A binder for this site on the HPr domain-containing protein from Alteromonas faced a mixed chemical problem. The target's helices exposed methionine and aromatic side chains, which tend to favor burial, near charged and polar groups, which need water or a suitable partner. The structures and binding effects described here were all predicted by computation and should not be taken as experimental results.

Target sequence: MIEYCKMPALLIEPLRRNILAKTPRIHMRNAYQLQYIAKSANLNLSLKNTRTERNANLTDVFELMLLGVRPNDMLELKVHIDDGQEHSKPVDDVIADVEQVLMTP

Starting minibinder, 71 residues: SDAELDRVAELLRQGRREEAKRLLKRLAKDHPLEVFEEVLDRIMARFSEREIEAAARRLNRIFNFVMYGEQ

Predicted complex (target, then binder):
């Protein structure tokens, strides 16, 4: 009898990164850039604006725009890790791409 | 035009999604990102928070149809 697949599927906390926003706001164009980053990487990414308490999945450009981001808002990026993902290398690059969009004035 | 963008926002407030979709599909032909942003800006500036959330969901469905062919 083989039962090594009975463990709960809750294994890993999302990776978190705090990002100090420098963009004047999230516009449709930079929201679409964020969507592209998430879709291209095939990663489950979410962003929280700690001031407004609103959340957005990066694949929903209107949720991103509704975050209410202003310059110097502290944003929390979460990377939801799937089983079997390669550790850190492509994730760090994706995080840097997201940071570049949000920290560009 | 401003009048047509206002009309789209009002249609979305009213839940008249198919009419909004038809108008947006025409308006967004050349510069879709700008048009969708302008509609959202008008929604955010003029409607209550509950109306904004409902209208933005409708706008998202139209956006996905226009940009990705989704229904």
């Amino acid at each position: 009898m083989i039962e090594y697949c009975k463990m709960p599927a809750l294994l890993i906390e999302p990776l978190r990164r705090n990002i100090l926003a420098k963009t004047p706001r999230i516009h449709m164009r930079n929201a679409y850039q964020l969507q592209y980053i998430a879709k291209s990487a095939n990663l489950n990414l979410s962003l929280k604006n700690t001031r407004t308490e609103r959340n957005a999945n990066l694949t929903d450009v209107f949720e991103l725009m509704l975050l209410g981001v202003r310059p110097n808002d502290m944003l929390e990026l979460k990377v939801h890790i799937d089983d079997g993902q390669e550790h850190s290398k492509p994730v760090d690059d994706v995080i840097a791409d997201v940071e570049q969009v949000l920290m560009t004035p | 035009s401003d009048a047509e963008l206002d009309r789209v926002a009002e249609l979305l407030r009213q839940g008249r999604r198919e009419e909004a979709k038809r108008l947006l599909k025409r308006l967004a032909k050349d510069h879709p990102l700008e048009v969708f942003e302008e509609v959202l800006d008008r929604i955010m500036a003029r409607f209550s928070e509950r109306e904004i959330e409902a209208a933005a969901r409708r706008l998202n469905r139209i956006f996905n149809f226009v940009m990705y062919g989704e229904q």

The binder met the target with its third and fourth helices. Each design changed the parent sequence, meaning the best sequence found up to that point.

## Design 1: E37K

The E37K variant was predicted to be a weaker binder than the parent sequence. On binder helix 3, E37 had formed a salt bridge with target R25, hydrogen-bonded to the backbone of M28, and rested against H27, M28 and M65. The lysine variant could not be placed reliably. A likely reason was that lysine brought a positive charge toward the arginine and could not accept a hydrogen bond. E37 was kept.

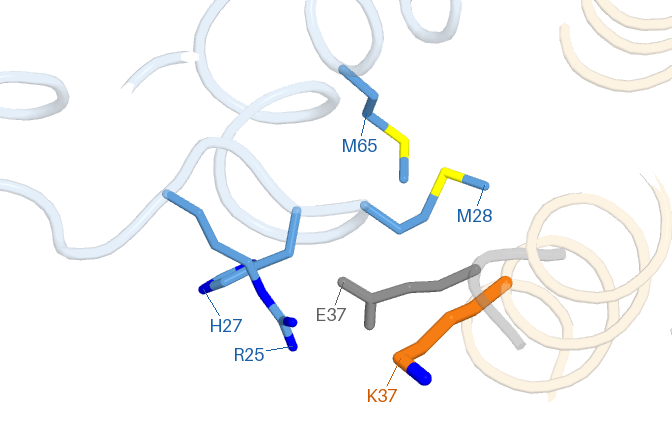
E37K is shown near target R25, H27, M28 and M65, with the old side chain gray, the new one orange and target residues blue. These views use one predicted model apiece and draw its polar contacts as dashes; the text goes by what most predictions agree on, which may be fewer bonds.

## Design 2: R17I

With R17I built in, the target was expected to find the binder an essentially unchanged partner. Position 17 lay on binder helix 2, where neither arginine nor isoleucine made lasting contact with the target, which probably explained the indifference. The change was not carried forward.

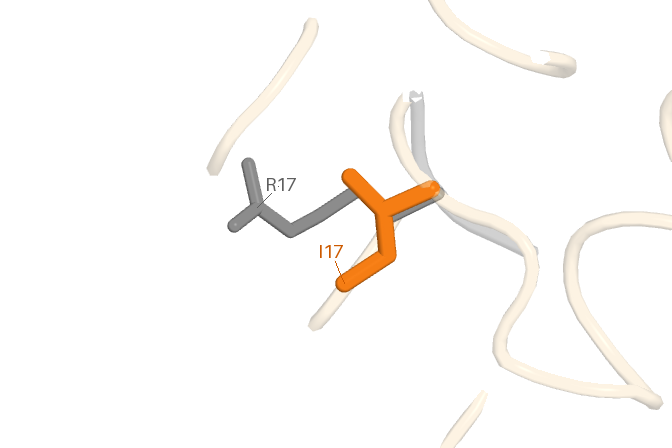
R17I is shown with the old binder laid onto the new pose and no target residue close enough to draw.

## Design 3: R50E

Judged against the parent sequence, the R50E variant's modelled hold on the target was looser. R50, on binder helix 4, had no persistent target contact, and the variant's placement was uncertain, so the contacts did not explain the loss. Arginine stayed.

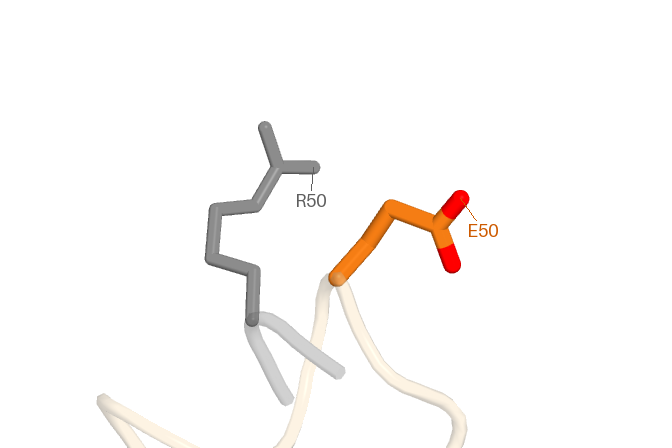
R50E is shown on the earlier design's pose, with no target residue near enough to draw.

## Design 4: F63L

With F63L, the binder appeared in the prediction to bind less tightly. F63, on binder helix 4, had nestled among target M28, Y32, V61 and F62, and no dependable complex emerged with leucine. Leucine is also nonpolar, but it is smaller and lacks a flat ring, so hydrophobicity alone seemed insufficient here. The change was dropped.

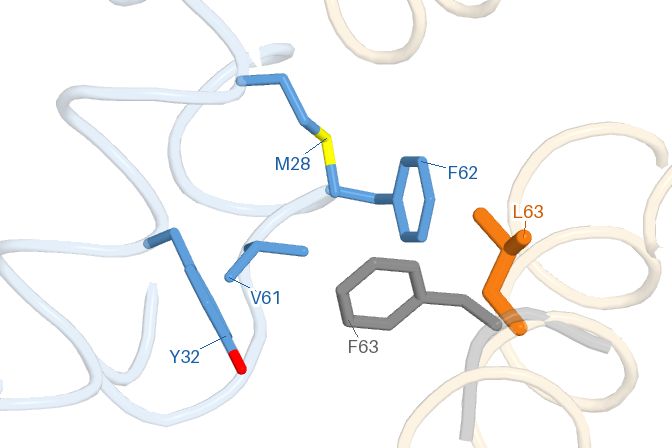
F63L is laid onto the earlier design's pose beside target M28, Y32, V61 and F62.

## Design 5: L40Q

Given L40Q, computed binding stayed about level. On binder helix 3, L40 had touched target F62 and M65, whereas glutamine touched only F62. Its methylene groups may have supplied enough packing, and leucine's contact with M65 apparently contributed little. The parent sequence was retained.

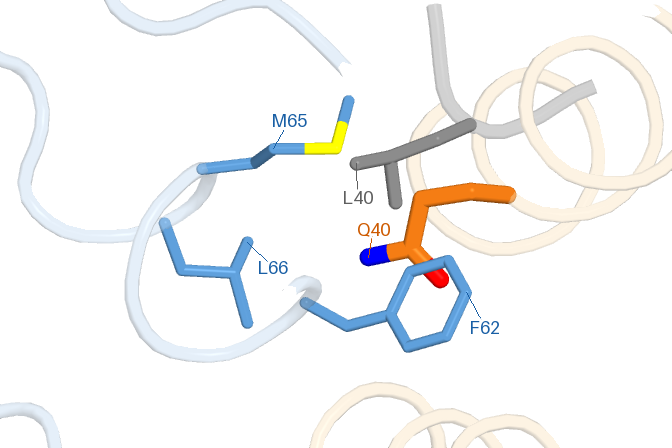
L40Q is shown with target F62, M65 and L66.

## Design 6: E37D

With E37D, the prediction was that the binder might well bind less avidly. Aspartate preserved the charge of binder E37 but was one methylene shorter, and the variant had no well-defined bound arrangement. Together with E37K, this suggested that engaging target R25 and the M28 backbone required reach as well as negative charge. Glutamate remained.

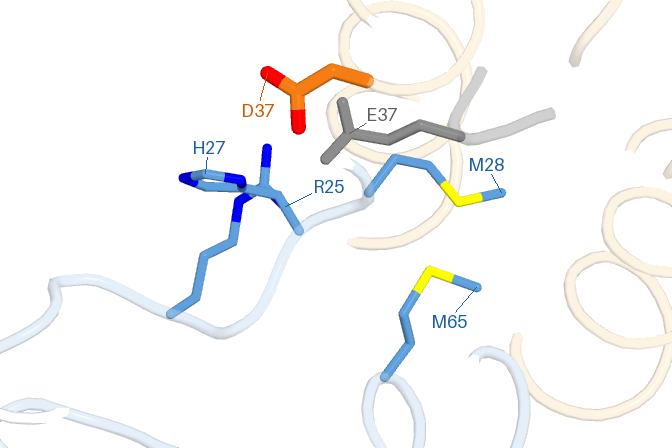
E37D is shown with target R25, H27, M28 and M65.

## Design 7: F63R

The F63R variant was modelled as a far weaker binder than the parent sequence and was discarded. Its position on the target could not be settled. Arginine would have put a charge where binder F63 had met target M28, Y32, V61 and F62. Stripping water from a charged group is costly, which may explain why arginine did more harm than leucine.

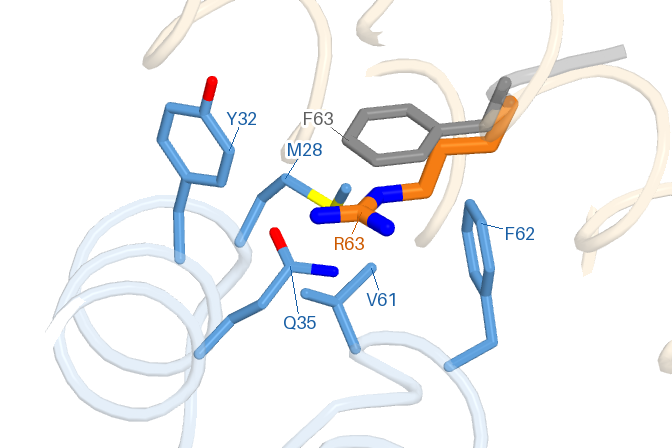
F63R is laid onto the earlier design's pose beside target M28, Y32, Q35, V61 and F62.

## Design 8: M67Y

Introducing M67Y made the binder a looser predicted partner for the target. M67, late in binder helix 4, had leaned on target Y32, while the tyrosine variant gave no trustworthy arrangement. Aromatic rings can pair well, but a flexible methionine may have fitted this spot more easily than a rigid ring. M67 was kept.

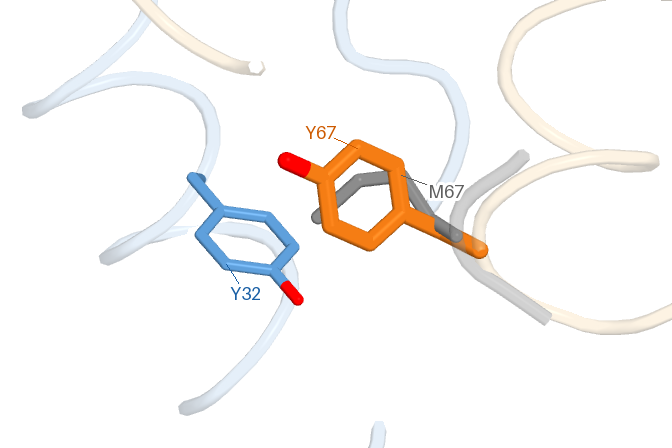
M67Y is laid onto the earlier design's pose next to target Y32.

## Design 9: I52Y

Compared with the parent sequence, the I52Y variant's computed hold was far looser. I52, on binder helix 4, had only grazed target L66, so that contact hardly accounted for so large a loss. The variant could not be positioned with confidence; the bulky ring might have crowded the interface or disturbed the binder's own helices. Isoleucine stayed.

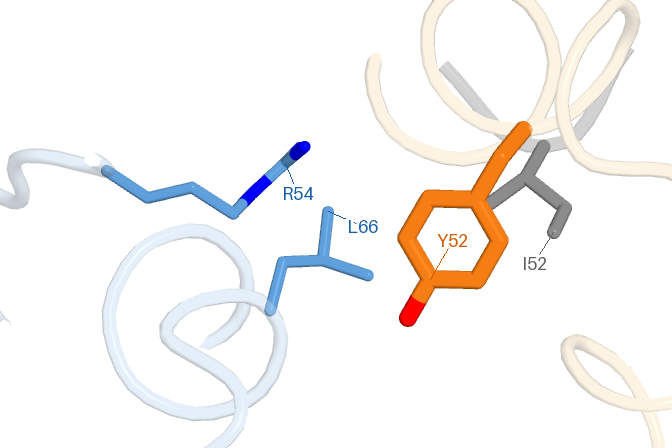
I52Y is laid onto the earlier design's pose near target R54 and L66.

## Design 10: L59N

With L59N, the modelled binder appeared to bind far less tightly. L59, on binder helix 4, had lain against target F62, and no reliable complex was found with asparagine. A short, polar amide was probably a poor cover for that ring, and asparagine is also less suited to helices than leucine. The change was rejected.

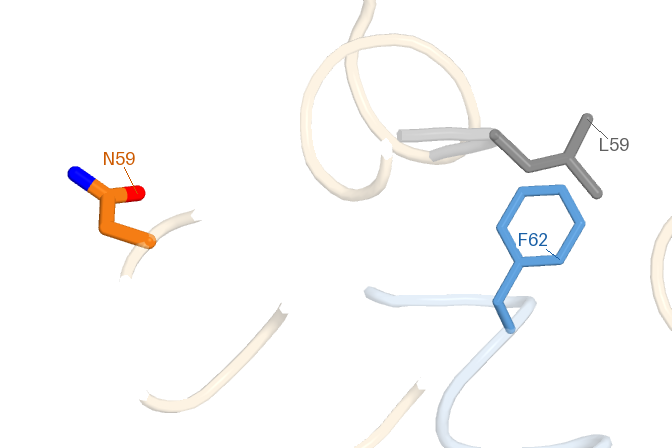
L59N is laid onto the earlier design's pose beside target F62.

## Design 11: L33Y

Predicted binding dropped with L33Y. On binder helix 3, L33 had fitted against target M28 and Y32. The variant's contacts were unresolved, but tyrosine's longer, rigid side chain plausibly did not suit the space that leucine had occupied. L33 was retained.

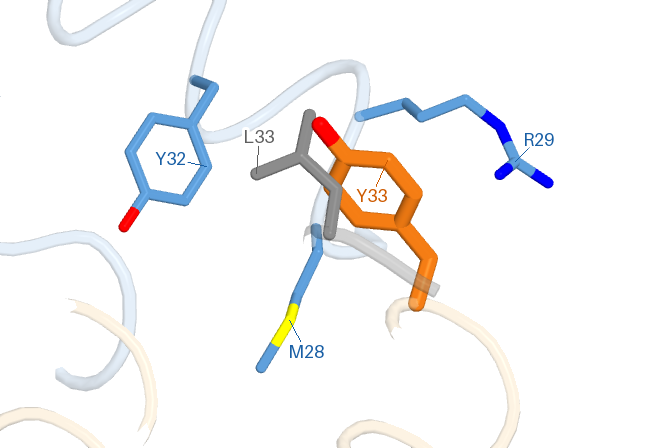
L33Y is shown with target M28, R29 and Y32.

## Design 12: Y68Q

With Y68Q, the computation suggested that the binder might well bind less avidly. Y68, near the end of binder helix 4, had hydrogen-bonded to target Q35 and lain along Q35 and K39. The variant had no convincing placement. Glutamine can also form hydrogen bonds, so the loss pointed to the reach or packing surface of the ring. Tyrosine remained.

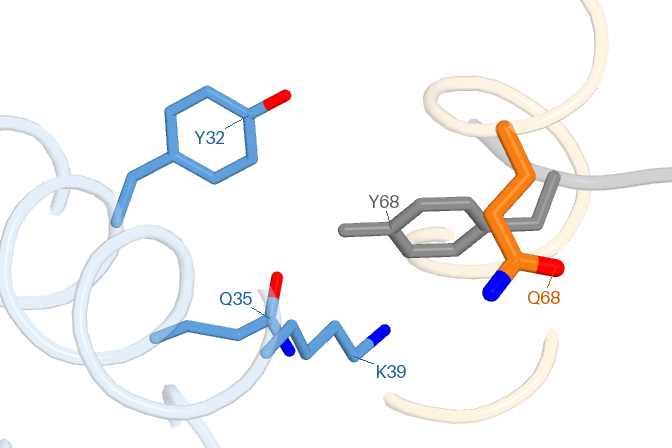
Y68Q is shown with target Y32, Q35 and K39.

## Design 13: E49N

The E49N variant was about the same as the parent sequence in predicted binding. E49, on binder helix 4, had formed a salt bridge with target R54, and asparagine made no stable contact. Salt bridges can add little when water serves both charges nearly as well, as may have happened here. The change was not adopted.

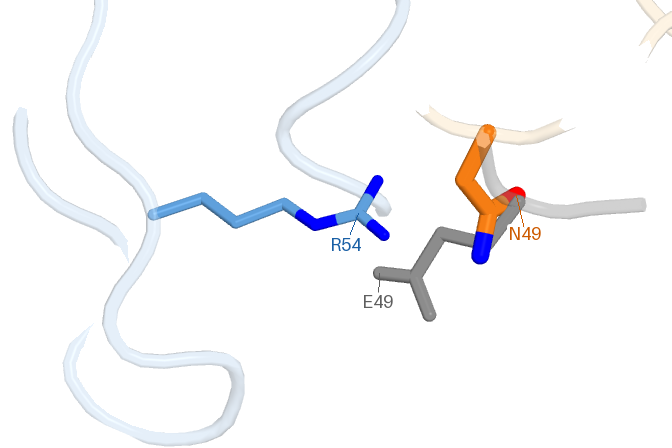
E49N is shown with target R54.

## Design 14: L40F

With L40F built in, the target was predicted to find the binder a far tighter partner. Phenylalanine at binder position 40 preserved leucine's contacts with target F62 and M65 and also reached L66. The larger ring probably filled this nonpolar patch more completely. If leucine had left it underfilled, that would also explain why glutamine had cost so little. L40F became part of the parent sequence.

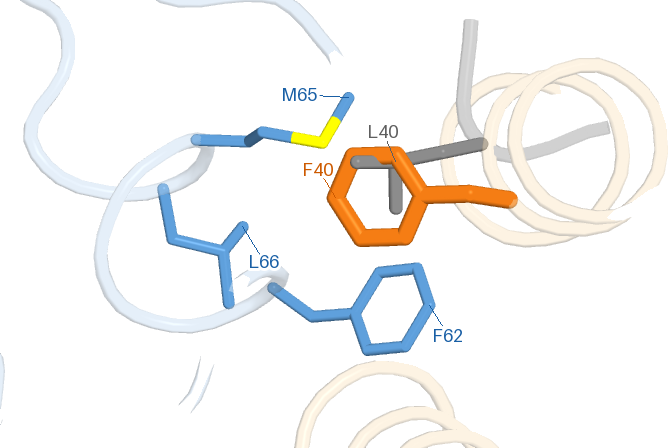
L40F is shown with target F62, M65 and L66.

## Design 15: F36W

Judged against the new parent sequence, the F36W variant's modelled hold was looser. On binder helix 3, tryptophan touched target M28 and F62 just as phenylalanine had, and binder N64 gained a hydrogen bond to the backbone of target T59. These contacts did not explain the decline, although the larger ring might have strained the fit. F36 was kept.

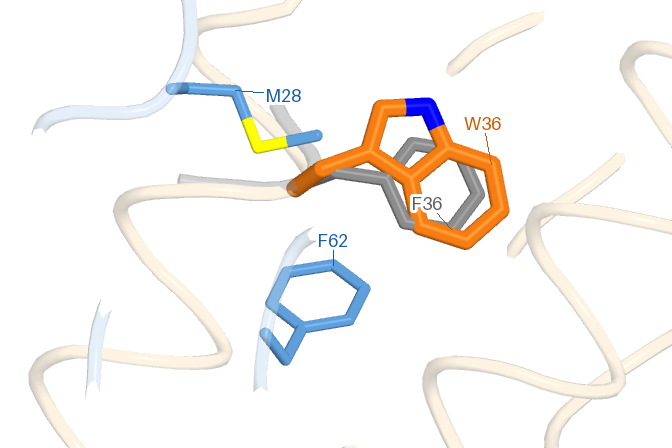
F36W is shown with target M28 and F62.

## Design 16: L33V

With L33V, the binder appeared in the model to bind far less tightly. In the current parent sequence, binder L33 touched target M28, R29 and Y32. Valine no longer reached R29, and binder F36 also lost its contact with target M28. Since both larger tyrosine and smaller valine had fared worse, the position seemed to need leucine's size and shape. Leucine stayed.

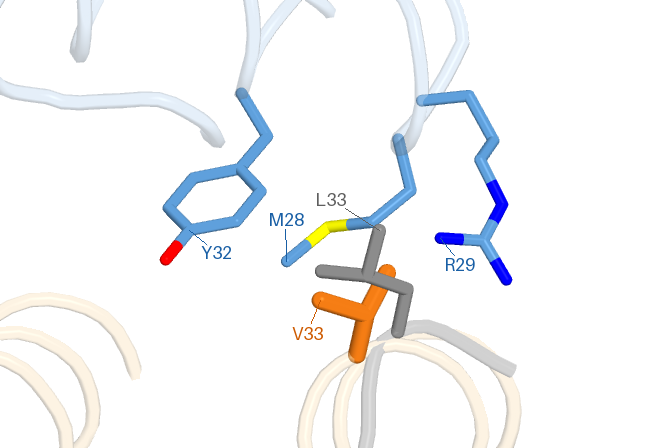
L33V is shown with target M28, R29 and Y32.

## Design 17: E49R

Given E49R, expected binding stayed roughly level. Binder E49 only brushed target R54 in this parent sequence, and arginine found no lasting partner. Neither removing nor reversing the charge had mattered much, which suggested that this position contributed little. The parent sequence stood.

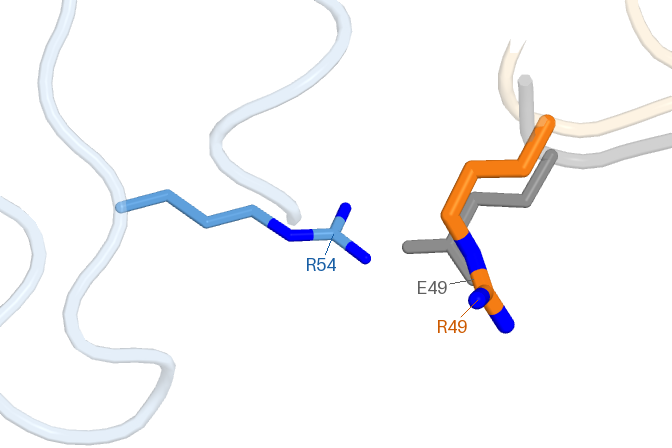
E49R is shown with target R54.

## Design 18: L59F

With L59F, the prediction was that the binder might well bind more avidly. Phenylalanine at binder position 59 kept the contact with target F62 and extended to M28. The surrounding packing shifted too: binder I43, M44 and I52 came against target F62, binder F36 lost contact with it, and binder N60 stopped packing against target D60 and F62. The gain may have reflected both the larger nonpolar surface and this rearrangement, consistent with the poor showing of asparagine here. L59F was carried forward.

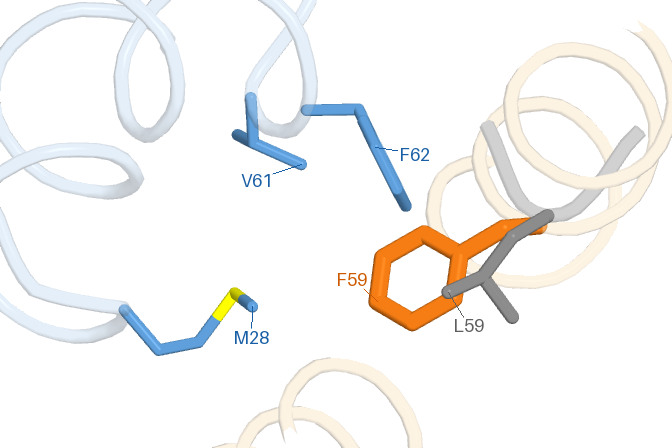
L59F is shown with target M28, V61 and F62.

## The resulting binder and the site

The best design carried L40F and L59F. It was predicted to bind far better than the starting sequence, and its interface was modelled with confidence.

Final sequence: SDAELDRVAELLRQGRREEAKRLLKRLAKDHPLEVFEEVFDRIMARFSEREIEAAARRFNRIFNFVMYGEQ

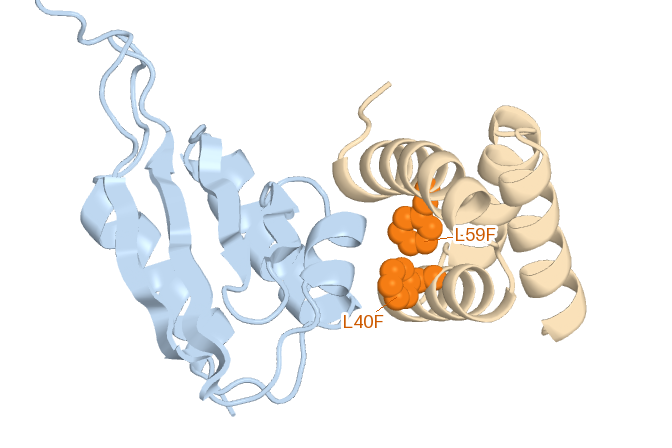
The whole final complex is shown with the target pale blue, the binder pale orange and the side chains that differ from the start as orange spheres.

The predictions favored close nonpolar packing over target M28, Y32, V61, F62, M65 and L66. Phenylalanine was the best residue tried at binder positions 40, 59 and 63. In the final complex, binder F40 met target F62 and M65, though no longer L66; binder F59 met M28 and F62; and binder F63 met M28, Y32 and V61. Extra bulk did not help everywhere, since binder L33, F36, I52 and M67 each did better than a larger aromatic replacement.

Among the polar contacts, the predictions favored glutamate at binder position 37, long enough to engage target R25 and the M28 backbone, and tyrosine at 68, against target Q35 and K39. They also favored keeping binder R50, for reasons the contacts left open, while positions 17 and 49 tolerated the changes tried. The binder changes to avoid, by these predictions, were polar or charged side chains at 59 and 63, smaller ones at 33 and 63, oversized rings at 33, 36, 52 and 67, loss of the ring at 68, and a shortened or charge-reversed side chain at 37.